Lecture notes: a nanobody against a Dictyostelium MATH domain

The most distinctive residue of this site is a tryptophan, a broad aromatic surface among several tyrosines, small loop residues and one lysine. It belongs to the MATH domain of DDB_G0290971, a TNF receptor-associated factor family protein from Dictyostelium discoideum. The binder is a nanobody, numbered sequentially along the chain shown, as is the target.

Target sequence: KNSIIFATFSTHKLKRVNEGISTVPLDVGNNKFKLTLYPNGYDESNKGNISAYLYRVSINEPAVKVSFTFVFNNQDSRKNRTYRIQEYTFNGGATSGWGYPKTLKTVDVDSANGWLTDEDKLVIGLRI
Starting nanobody: EVQLVESGGGLVQPGGSLRLSCAASGRTSRIEAVGWFRQAPGKGRELVASINVNFGWTYYPDSVEGRFTISRDNAKRMVYLQMNSLRAEDTAVYYCAAIRRHSESNTYEYWGQGTQVTVSS

Backbone model:
């Protein structure tokens, strides 16, 4: 129940505002979710920031209230950043998402600042 | 504000096809997903297809799987429902509806006025 799901992202492929990259569906109980990053923000007001959103894609399932945390992993674990959402309801019959419009600044995400692995991937943990 | 207008309904014989259109206007960049619902007389509204307009993720219930296809043309601000192999039980008023991006309610908030589809001999 206290599991964490890790996803890796190649942020160098997406440079435009509103350009997102999503995981494959992640199983959480009877529900399926996708973790989506917008490496340069989901809209113009968030340009230059990584937006992070959790989307529920199992829309035939009943509404579910969840708390979840995005954990942005740094090579120095003391620099990890966490973004918590408490008690958000994902309603049935809709592909919807919730998250943080601004997390890390896009320009800060590089190997020198410890945000990328040796394979140039950003690693995000989802605790849900 | 977002406004949605359906078109393309009509009378069709069983086994026939129709293509419904949903035209969106206003602040359409605020739309995350569009769904097609139908409501037969005396029944509640039923979701028959949905699409996330930003990622193209689609969903269909079993009752229409393989017969209905939802698609989008974001440049034209259009969402379409292609309905094939129509049956009498598909007779209903069809509505398009939209979910706003980043809405705390995450429900279908914008609705068209509907277009009638009648499948009969």
């Amino acid at each position: 129940k206290n599991s964490i799901i890790f996803a890796t992202f190649s942020t160098h492929k997406l440079k435009r505002v509103n350009e997102g990259i999503s995981t494959v569906p992640l199983d959480v109980g009877n529900n399926k979710f996708k973790l989506t990053l917008y490496p340069n923000g989901y809209d113009e007001s968030n340009k230059g920031n990584i937006s992070a959103y959790l989307y529920r894609v199992s829309i035939n399932e009943p509404a579910v209230k969840v708390s979840f945390t995005f954990v942005f992993n740094n090579q120095d674990s003391r620099k990890n950043r966490t973004y918590r959402i408490q008690e958000y309801t994902f309603n049935g019959g809709a592909t919807s998402g919730w998250g943080y419009p601004k997390t890390l600044k896009t320009v800060d995400v590089d190997s020198a600042n410890g945000w990328l692995t040796d394979e140039d991937k950003l690693v995000i943990g989802l605790r849900i | 504000e977002v406004q949605l207008v359906e078109s393309g309904g009509g009378l069709v014989q069983p086994g026939g096809s129709l293509r419904l259109s949903c035209a969106a206007s206003g602040r359409t960049s605020r739309i995350e997903a569009v769904g097609w619902f139908r409501q037969a007389p005396g029944k509640g509204r039923e979701l028959v297809a949905s699409i996330n307009v930003n990622f193209g993720w689609t969903y269909y219930p079993d009752s229409v799987e393989g017969r209905f296809t939802i698609s989008r043309d974001n440049a034209k601000r259009m969402v379409y429902l292609q309905m094939n192999s129509l049956r009498a039980e598909d007779t209903a008023v069809y509505y398009c509806a939209a979910i706003r991006r980043h809405s705390e309610s995450n429900t279908y908030e914008y609705w068209g006025q509907g277009t009638q589809v009648t499948v009969s001999s």

All structures and outcomes here were computed, not measured; no effect has been tested in the laboratory, and whether any design really binds is unknown.

The tryptophan is target W98. In the starting model, the nanobody's CDR3 reached it through E104, while H102 hydrogen-bonded to target Y42 and Y53. CDR2 placed F55, W57 and Y59 against the target, and E32 in CDR1 hydrogen-bonded to target Y55. Each design below made two substitutions in the incumbent, the best design so far.

1. The first design changed N to Y at position 52 and F to V at position 55, both in CDR2. Its predicted binding was far weaker, and the start remained the incumbent. N52 had only grazed target Y55 and T95, whereas F55 lay against target G20, T36, Y38 and Y55. The variant gave no reliable pose. Valine is much smaller than phenylalanine, so it probably covered less of that surface.

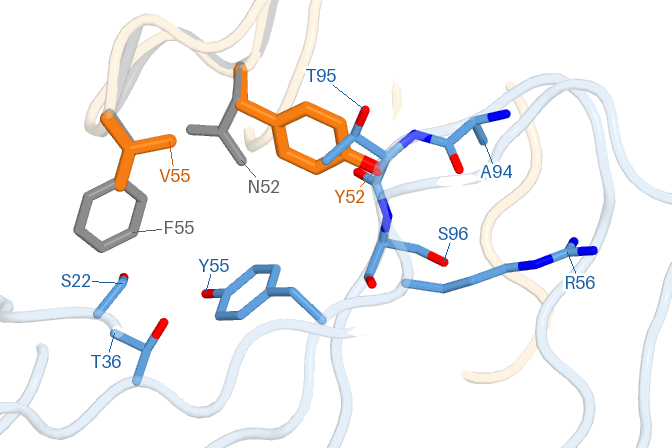
N52Y and F55V laid onto the earlier design's pose near target T36, Y55 and T95, with old side chains gray, new ones orange and target residues blue. Only one of the repeated predictions is pictured each time, with dashes for its possible hydrogen bonds; the text follows the consensus of the predictions, so the two can differ.

2. The next design paired N to D at position 52 with Y to M at position 108 in CDR3. It was a far poorer predicted binder, so the incumbent stood. The Y108 side chain had hydrogen-bonded to the backbone of target G93 and rested against A94. No dependable pose was obtained for the variant. Methionine lacks tyrosine's hydroxyl, which probably cost the hydrogen bond.

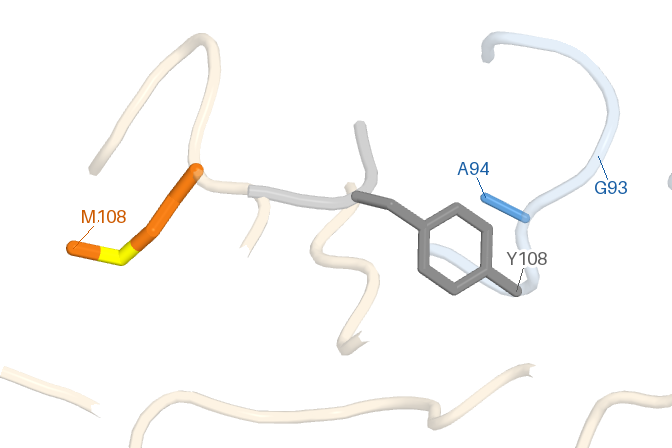
Y108M laid onto the earlier design's pose beside target G93 and A94.

3. Here N became T at position 54 in CDR2, and H became F at position 102 in CDR3. The design was predicted to bind worse, and the incumbent was kept. N54 made only slight contact with target N18, but H102 both hydrogen-bonded to and stacked its bulk against target Y42 and Y53. The new pose was too uncertain to read. Phenylalanine keeps a ring but cannot hydrogen-bond through its side chain, a likely handicap.

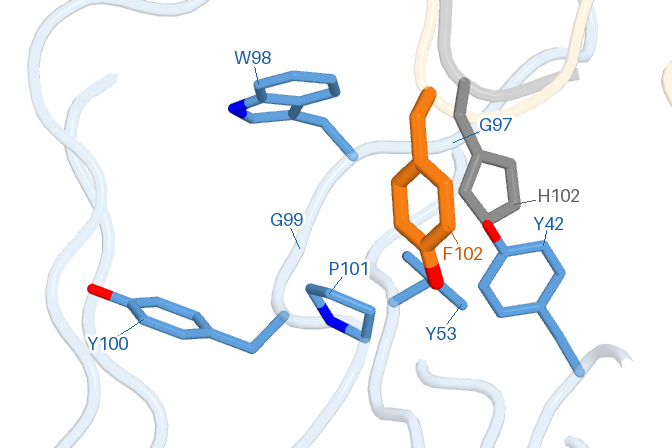
H102F near target Y42, Y53 and W98.

4. This design carried S to F at position 50 in CDR2 and R to M at position 101 in CDR3. The modelled interaction got far weaker; the incumbent was unchanged. S50 had sat at the edge of contact with target I59 and T95, while R101 hydrogen-bonded to target N18 and Y38. The variant's placement could not be trusted. Methionine cannot replace arginine's hydrogen bonds, which may explain part of the drop.

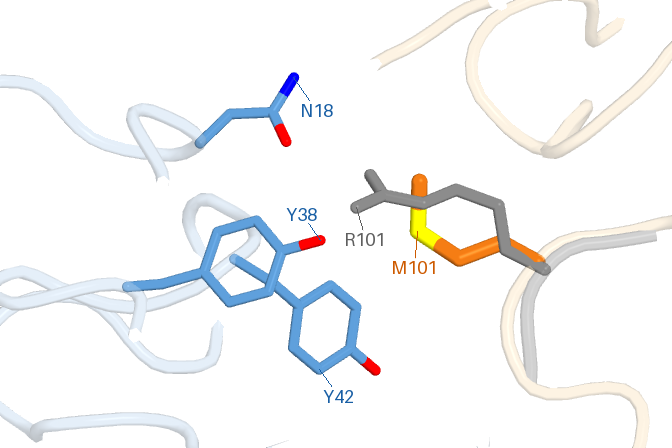
R101M laid onto the earlier design's pose near target N18, Y38 and Y42.

5. Position 50 was changed again, from S to H, together with S to G at position 105 in CDR3. Predicted binding was greatly reduced, and the incumbent held. S105 had used its backbone, not its side chain, to hydrogen-bond to target N91. Glycine still has that backbone, so the old contacts do not explain the result, and the model offered no firm pose to consult.

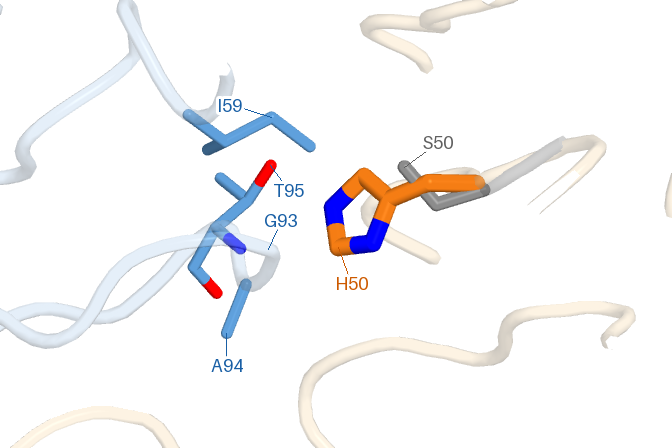
S50H laid onto the earlier design's pose near target I59, G93 and T95.

6. Two CDR3 substitutions came together: R to Y at position 101 and Y to Q at position 108. The result was a far poorer predicted binder, leaving the incumbent in place. The hydrogen bonds at stake were those from R101 to target N18 and Y38, and from Y108 to the backbone of target G93. No clear replacement contacts could be assigned. Glutamine is polar but has no aromatic ring, so it probably covered target A94 less well.

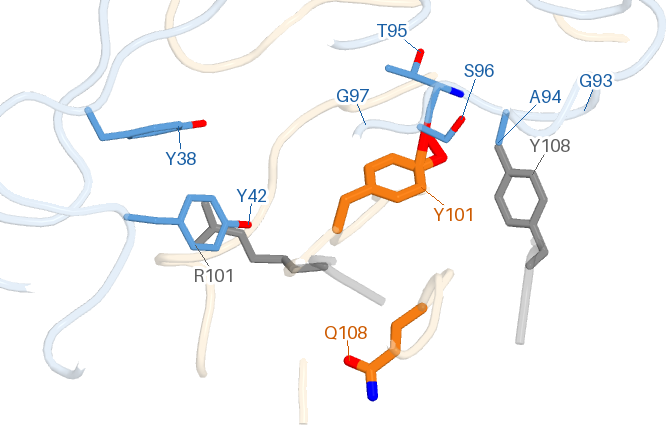
R101Y and Y108Q near target Y38, Y42, G93 and A94.

7. In this design A became T at position 33 in CDR1, and Y became N at position 59 in CDR2. It was predicted to bind far worse, and the incumbent stayed. A33 had brushed target T95; Y59 had lain against target I59 and N60 and hydrogen-bonded to N60. The variant's pose was unreliable. Asparagine is polar and lacks a ring, making it a probable poor partner for target I59.

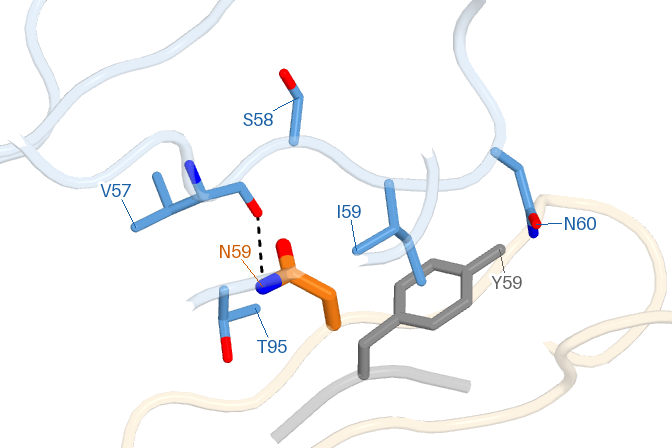
Y59N near target V57, I59 and N60.

8. E to D at position 32 in CDR1 was joined by Y to M at position 59. Predicted binding was much weaker, so neither substitution was carried forward. E32 had contacted target Y55 and hydrogen-bonded to it, and Y59 had covered target I59 and N60. Nothing certain can be said of the new contacts. Aspartate keeps the negative charge but is shorter, so it may not have reached target Y55.

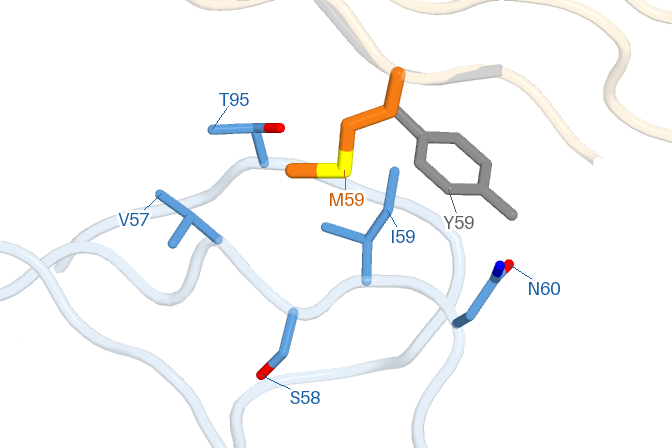
Y59M laid onto the earlier design's pose near target V57, I59 and N60.

9. N to R at position 54 was combined with E to P at position 104 in CDR3. This was a poorer predicted binder, and the incumbent remained. N54 had touched target N18 lightly; E104 had rested against target W98. The modelled pose was not secure, and the pair cannot be separated. One possible cause is the bulk and positive charge that arginine brought near target N18.

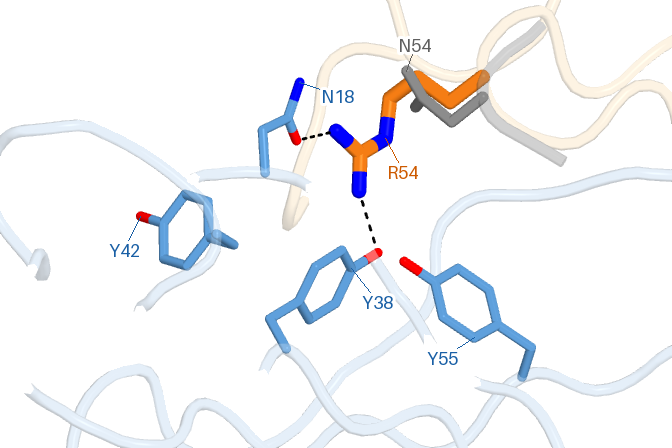
N54R near target N18, Y38, Y42 and Y55.

10. Two CDR2 substitutions followed, S to A at position 50 and F to Y at position 55. The modelled interaction became far weaker, and the incumbent was retained. F55 had made purely packing contacts, with target G20, T36, Y38 and Y55. The variant yielded no credible pose. Tyrosine adds a polar hydroxyl to the ring, which may have been unwelcome there.

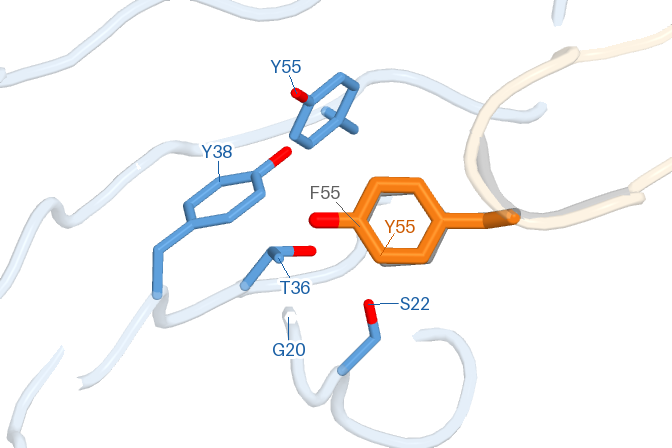
F55Y laid onto the earlier design's pose near target G20, T36, Y38 and Y55.

11. This design changed A to S at position 33 and Y to F at position 59. It was a better predicted binder and became the incumbent, carrying both substitutions forward. S33 hydrogen-bonded to the side chain and backbone of target T95, while F59 still lay against target I59 and N60 but lost the hydrogen bond to N60. Elsewhere, N52 gained a hydrogen bond to target T95, and H102 reached W98. Serine's hydroxyl, absent from alanine, probably helped.

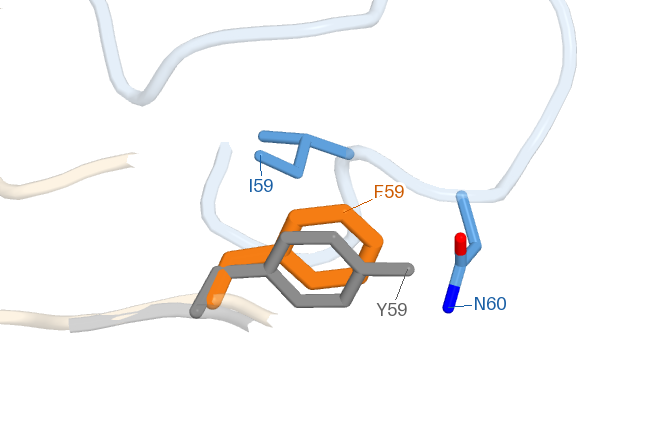
Y59F near target I59 and N60.

12. Built on the new incumbent, this design had W to T at position 57 in CDR2 and S to W at position 103 in CDR3. Its predicted binding was far weaker, and the incumbent stood. W57 had spread across target S22, K34, Y55, V57 and T95; S103 had hydrogen-bonded to target Y88 through its backbone. The variant's pose was unresolved. Threonine is far smaller than tryptophan and probably left much of that surface uncovered.

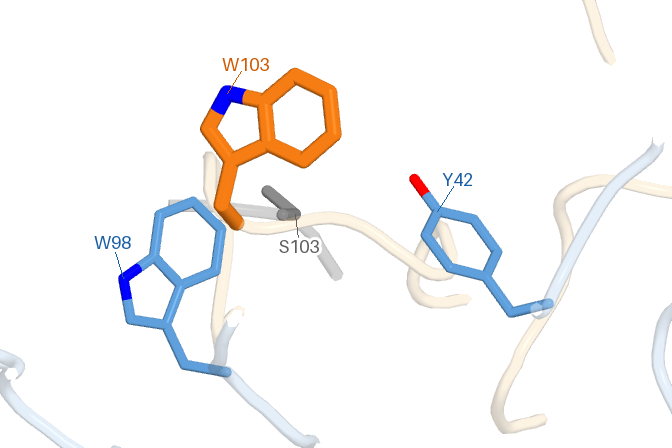
S103W laid onto the earlier design's pose near target Y42 and W98.

13. R to I at position 30 in CDR1 was tested with E to P at position 104. The design was predicted to bind better and became the incumbent, with both substitutions retained. Neither R30 nor I30 held a steady target contact. P104 stayed against target W98, as E104 had, while N52 lost its hydrogen bond to target T95. These contacts do not account for the gain, and the pair does not show which substitution mattered.

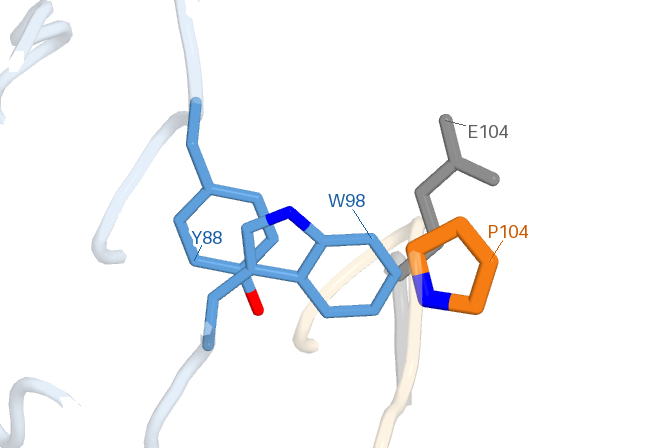
E104P near target Y88 and W98.

14. The next pair was W to D at position 57 and H to V at position 102. Predicted binding was greatly reduced, so the incumbent did not change. W57 had covered target S22, K34, Y55 and V57, and H102 had hydrogen-bonded to target Y53 while touching Y53, W98 and P101. No pose emerged with confidence. Both replacements lack an aromatic ring, a likely loss at a site so rich in aromatic residues.

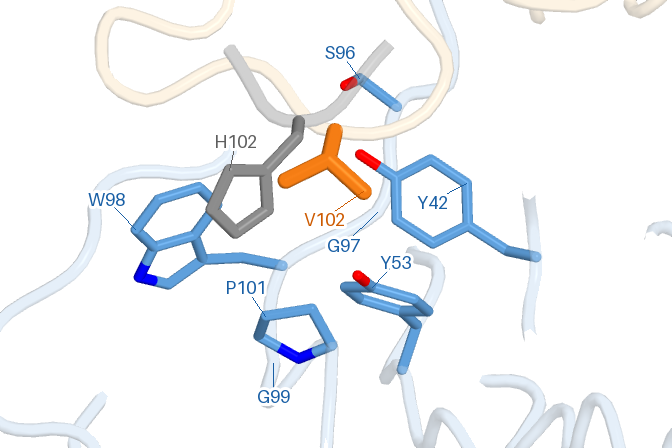
H102V near target Y53, W98 and P101.

15. Here F became L at position 55, and E became D at position 109 in CDR3. The design was a far better predicted binder and took over as incumbent, keeping both substitutions. L55 touched target Y38 and Y55 but no longer G20 or T36; position 109 had no steady target contact before or after. N54 gained a hydrogen bond to target N18, and the N106 side chain gained one to the backbone of N91. S33 now also lay against target T95, though Y108 lost its packing with A94. The contacts do not isolate a cause.

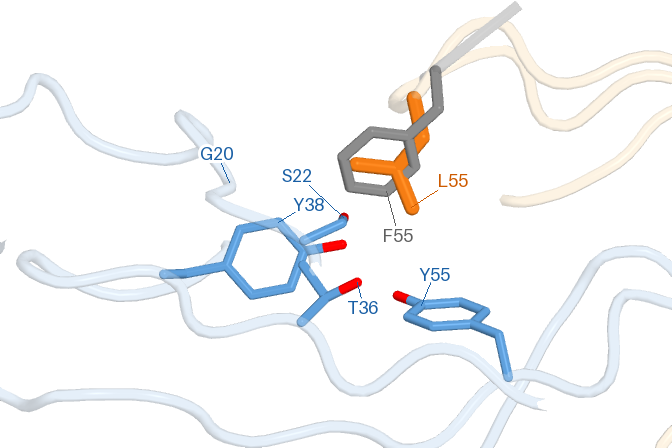
F55L near target G20, T36, Y38 and Y55.

16. Two CDR3 substitutions, I to E at position 99 and T to D at position 107, were made in that design. It was predicted to bind far worse, and the incumbent was kept. I99 had nestled against target A94 and S96, while T107 only skirted N91. The variant could not be placed reliably. Glutamate puts a negative charge where a hydrophobic side chain had been, a probable penalty.

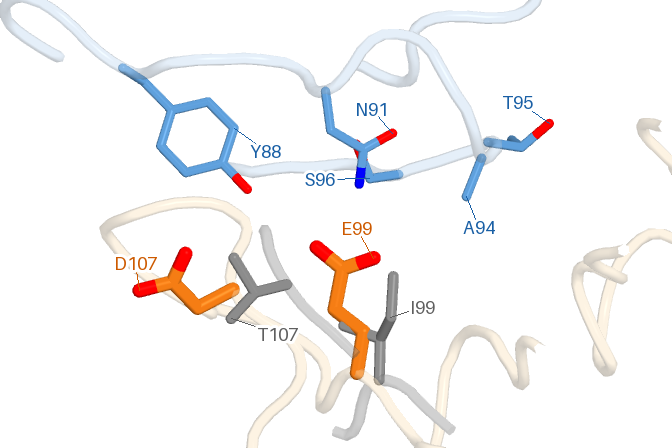
I99E and T107D near target N91, A94 and S96.

17. Arginine was introduced twice, replacing S at position 50 and N at position 106. The outcome was a far poorer predicted binder, and the incumbent survived. N106 had touched target Y88, hydrogen-bonded to N91 through both its backbone and its side chain, and hydrogen-bonded to S96. The new arrangement was not defined with any certainty. Arginine is much larger than asparagine, so it probably could not fill the same role.

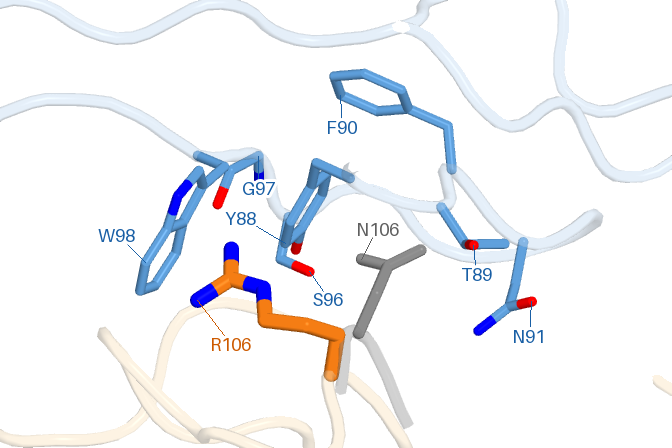
N106R laid onto the earlier design's pose near target Y88, N91 and S96.

18. The last design had E to F at position 32 and F to L at position 59. Predicted binding was far weaker, and the incumbent remained. F32 lay against target Y55 and S96 but lost E32's hydrogen bond to Y55, which its side chain cannot make. L59 kept target I59 and T95 but lost V57. S33 also lost its hydrogen bond to the backbone of T95, a likely part of the cost, while L47 gained contact with I59.

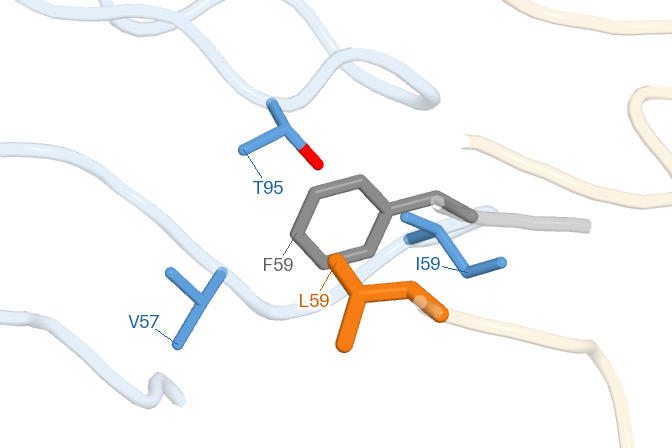
F59L near target V57, I59 and T95.

The overall best was therefore the design from paragraph 15, with I30, S33, L55, F59, P104 and D109. It is a far better predicted binder than the start.

Final nanobody: EVQLVESGGGLVQPGGSLRLSCAASGRTSIIESVGWFRQAPGKGRELVASINVNLGWTFYPDSVEGRFTISRDNAKRMVYLQMNSLRAEDTAVYYCAAIRRHSPSNTYDYWGQGTQVTVSS

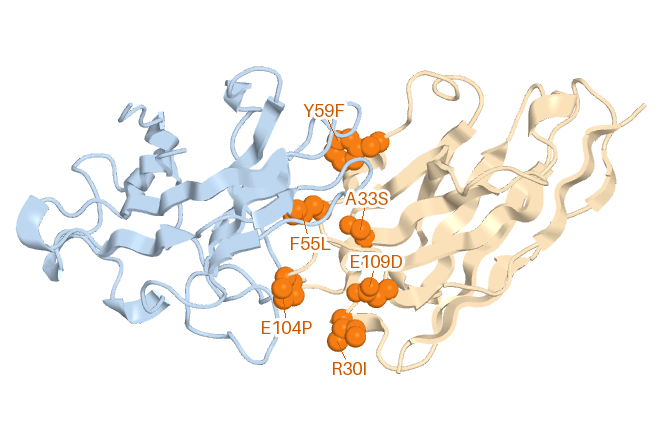
The whole final complex, with the target pale blue, the binder pale orange and the side chains that differ from the start shown as orange spheres.

What this target wants from a binder, as the predictions have it, is a mostly aromatic and hydrophobic CDR2 flanked by precise hydrogen bonds. They favor tryptophan at 57 and an aromatic residue at 59, where phenylalanine served but asparagine, methionine and leucine came in losing pairs. At 55 leucine did best, while valine and tyrosine appeared in poorer designs. Isoleucine at 99 suits target A94 and S96, and a negative charge there is best avoided.

For hydrogen bonds, the predictions favor glutamate at 32, serine at 33, arginine at 101, histidine at 102, asparagine at 106 and tyrosine at 108. Every replacement tried for the last four lost. Serine at 50 is best left alone, since larger side chains and alanine all came in losing pairs. Proline at 104 can sit against target W98, but it appeared in one poorer and one better design, so its own effect is open. Because substitutions always came in twos, each of these lessons is a leaning, not a proof.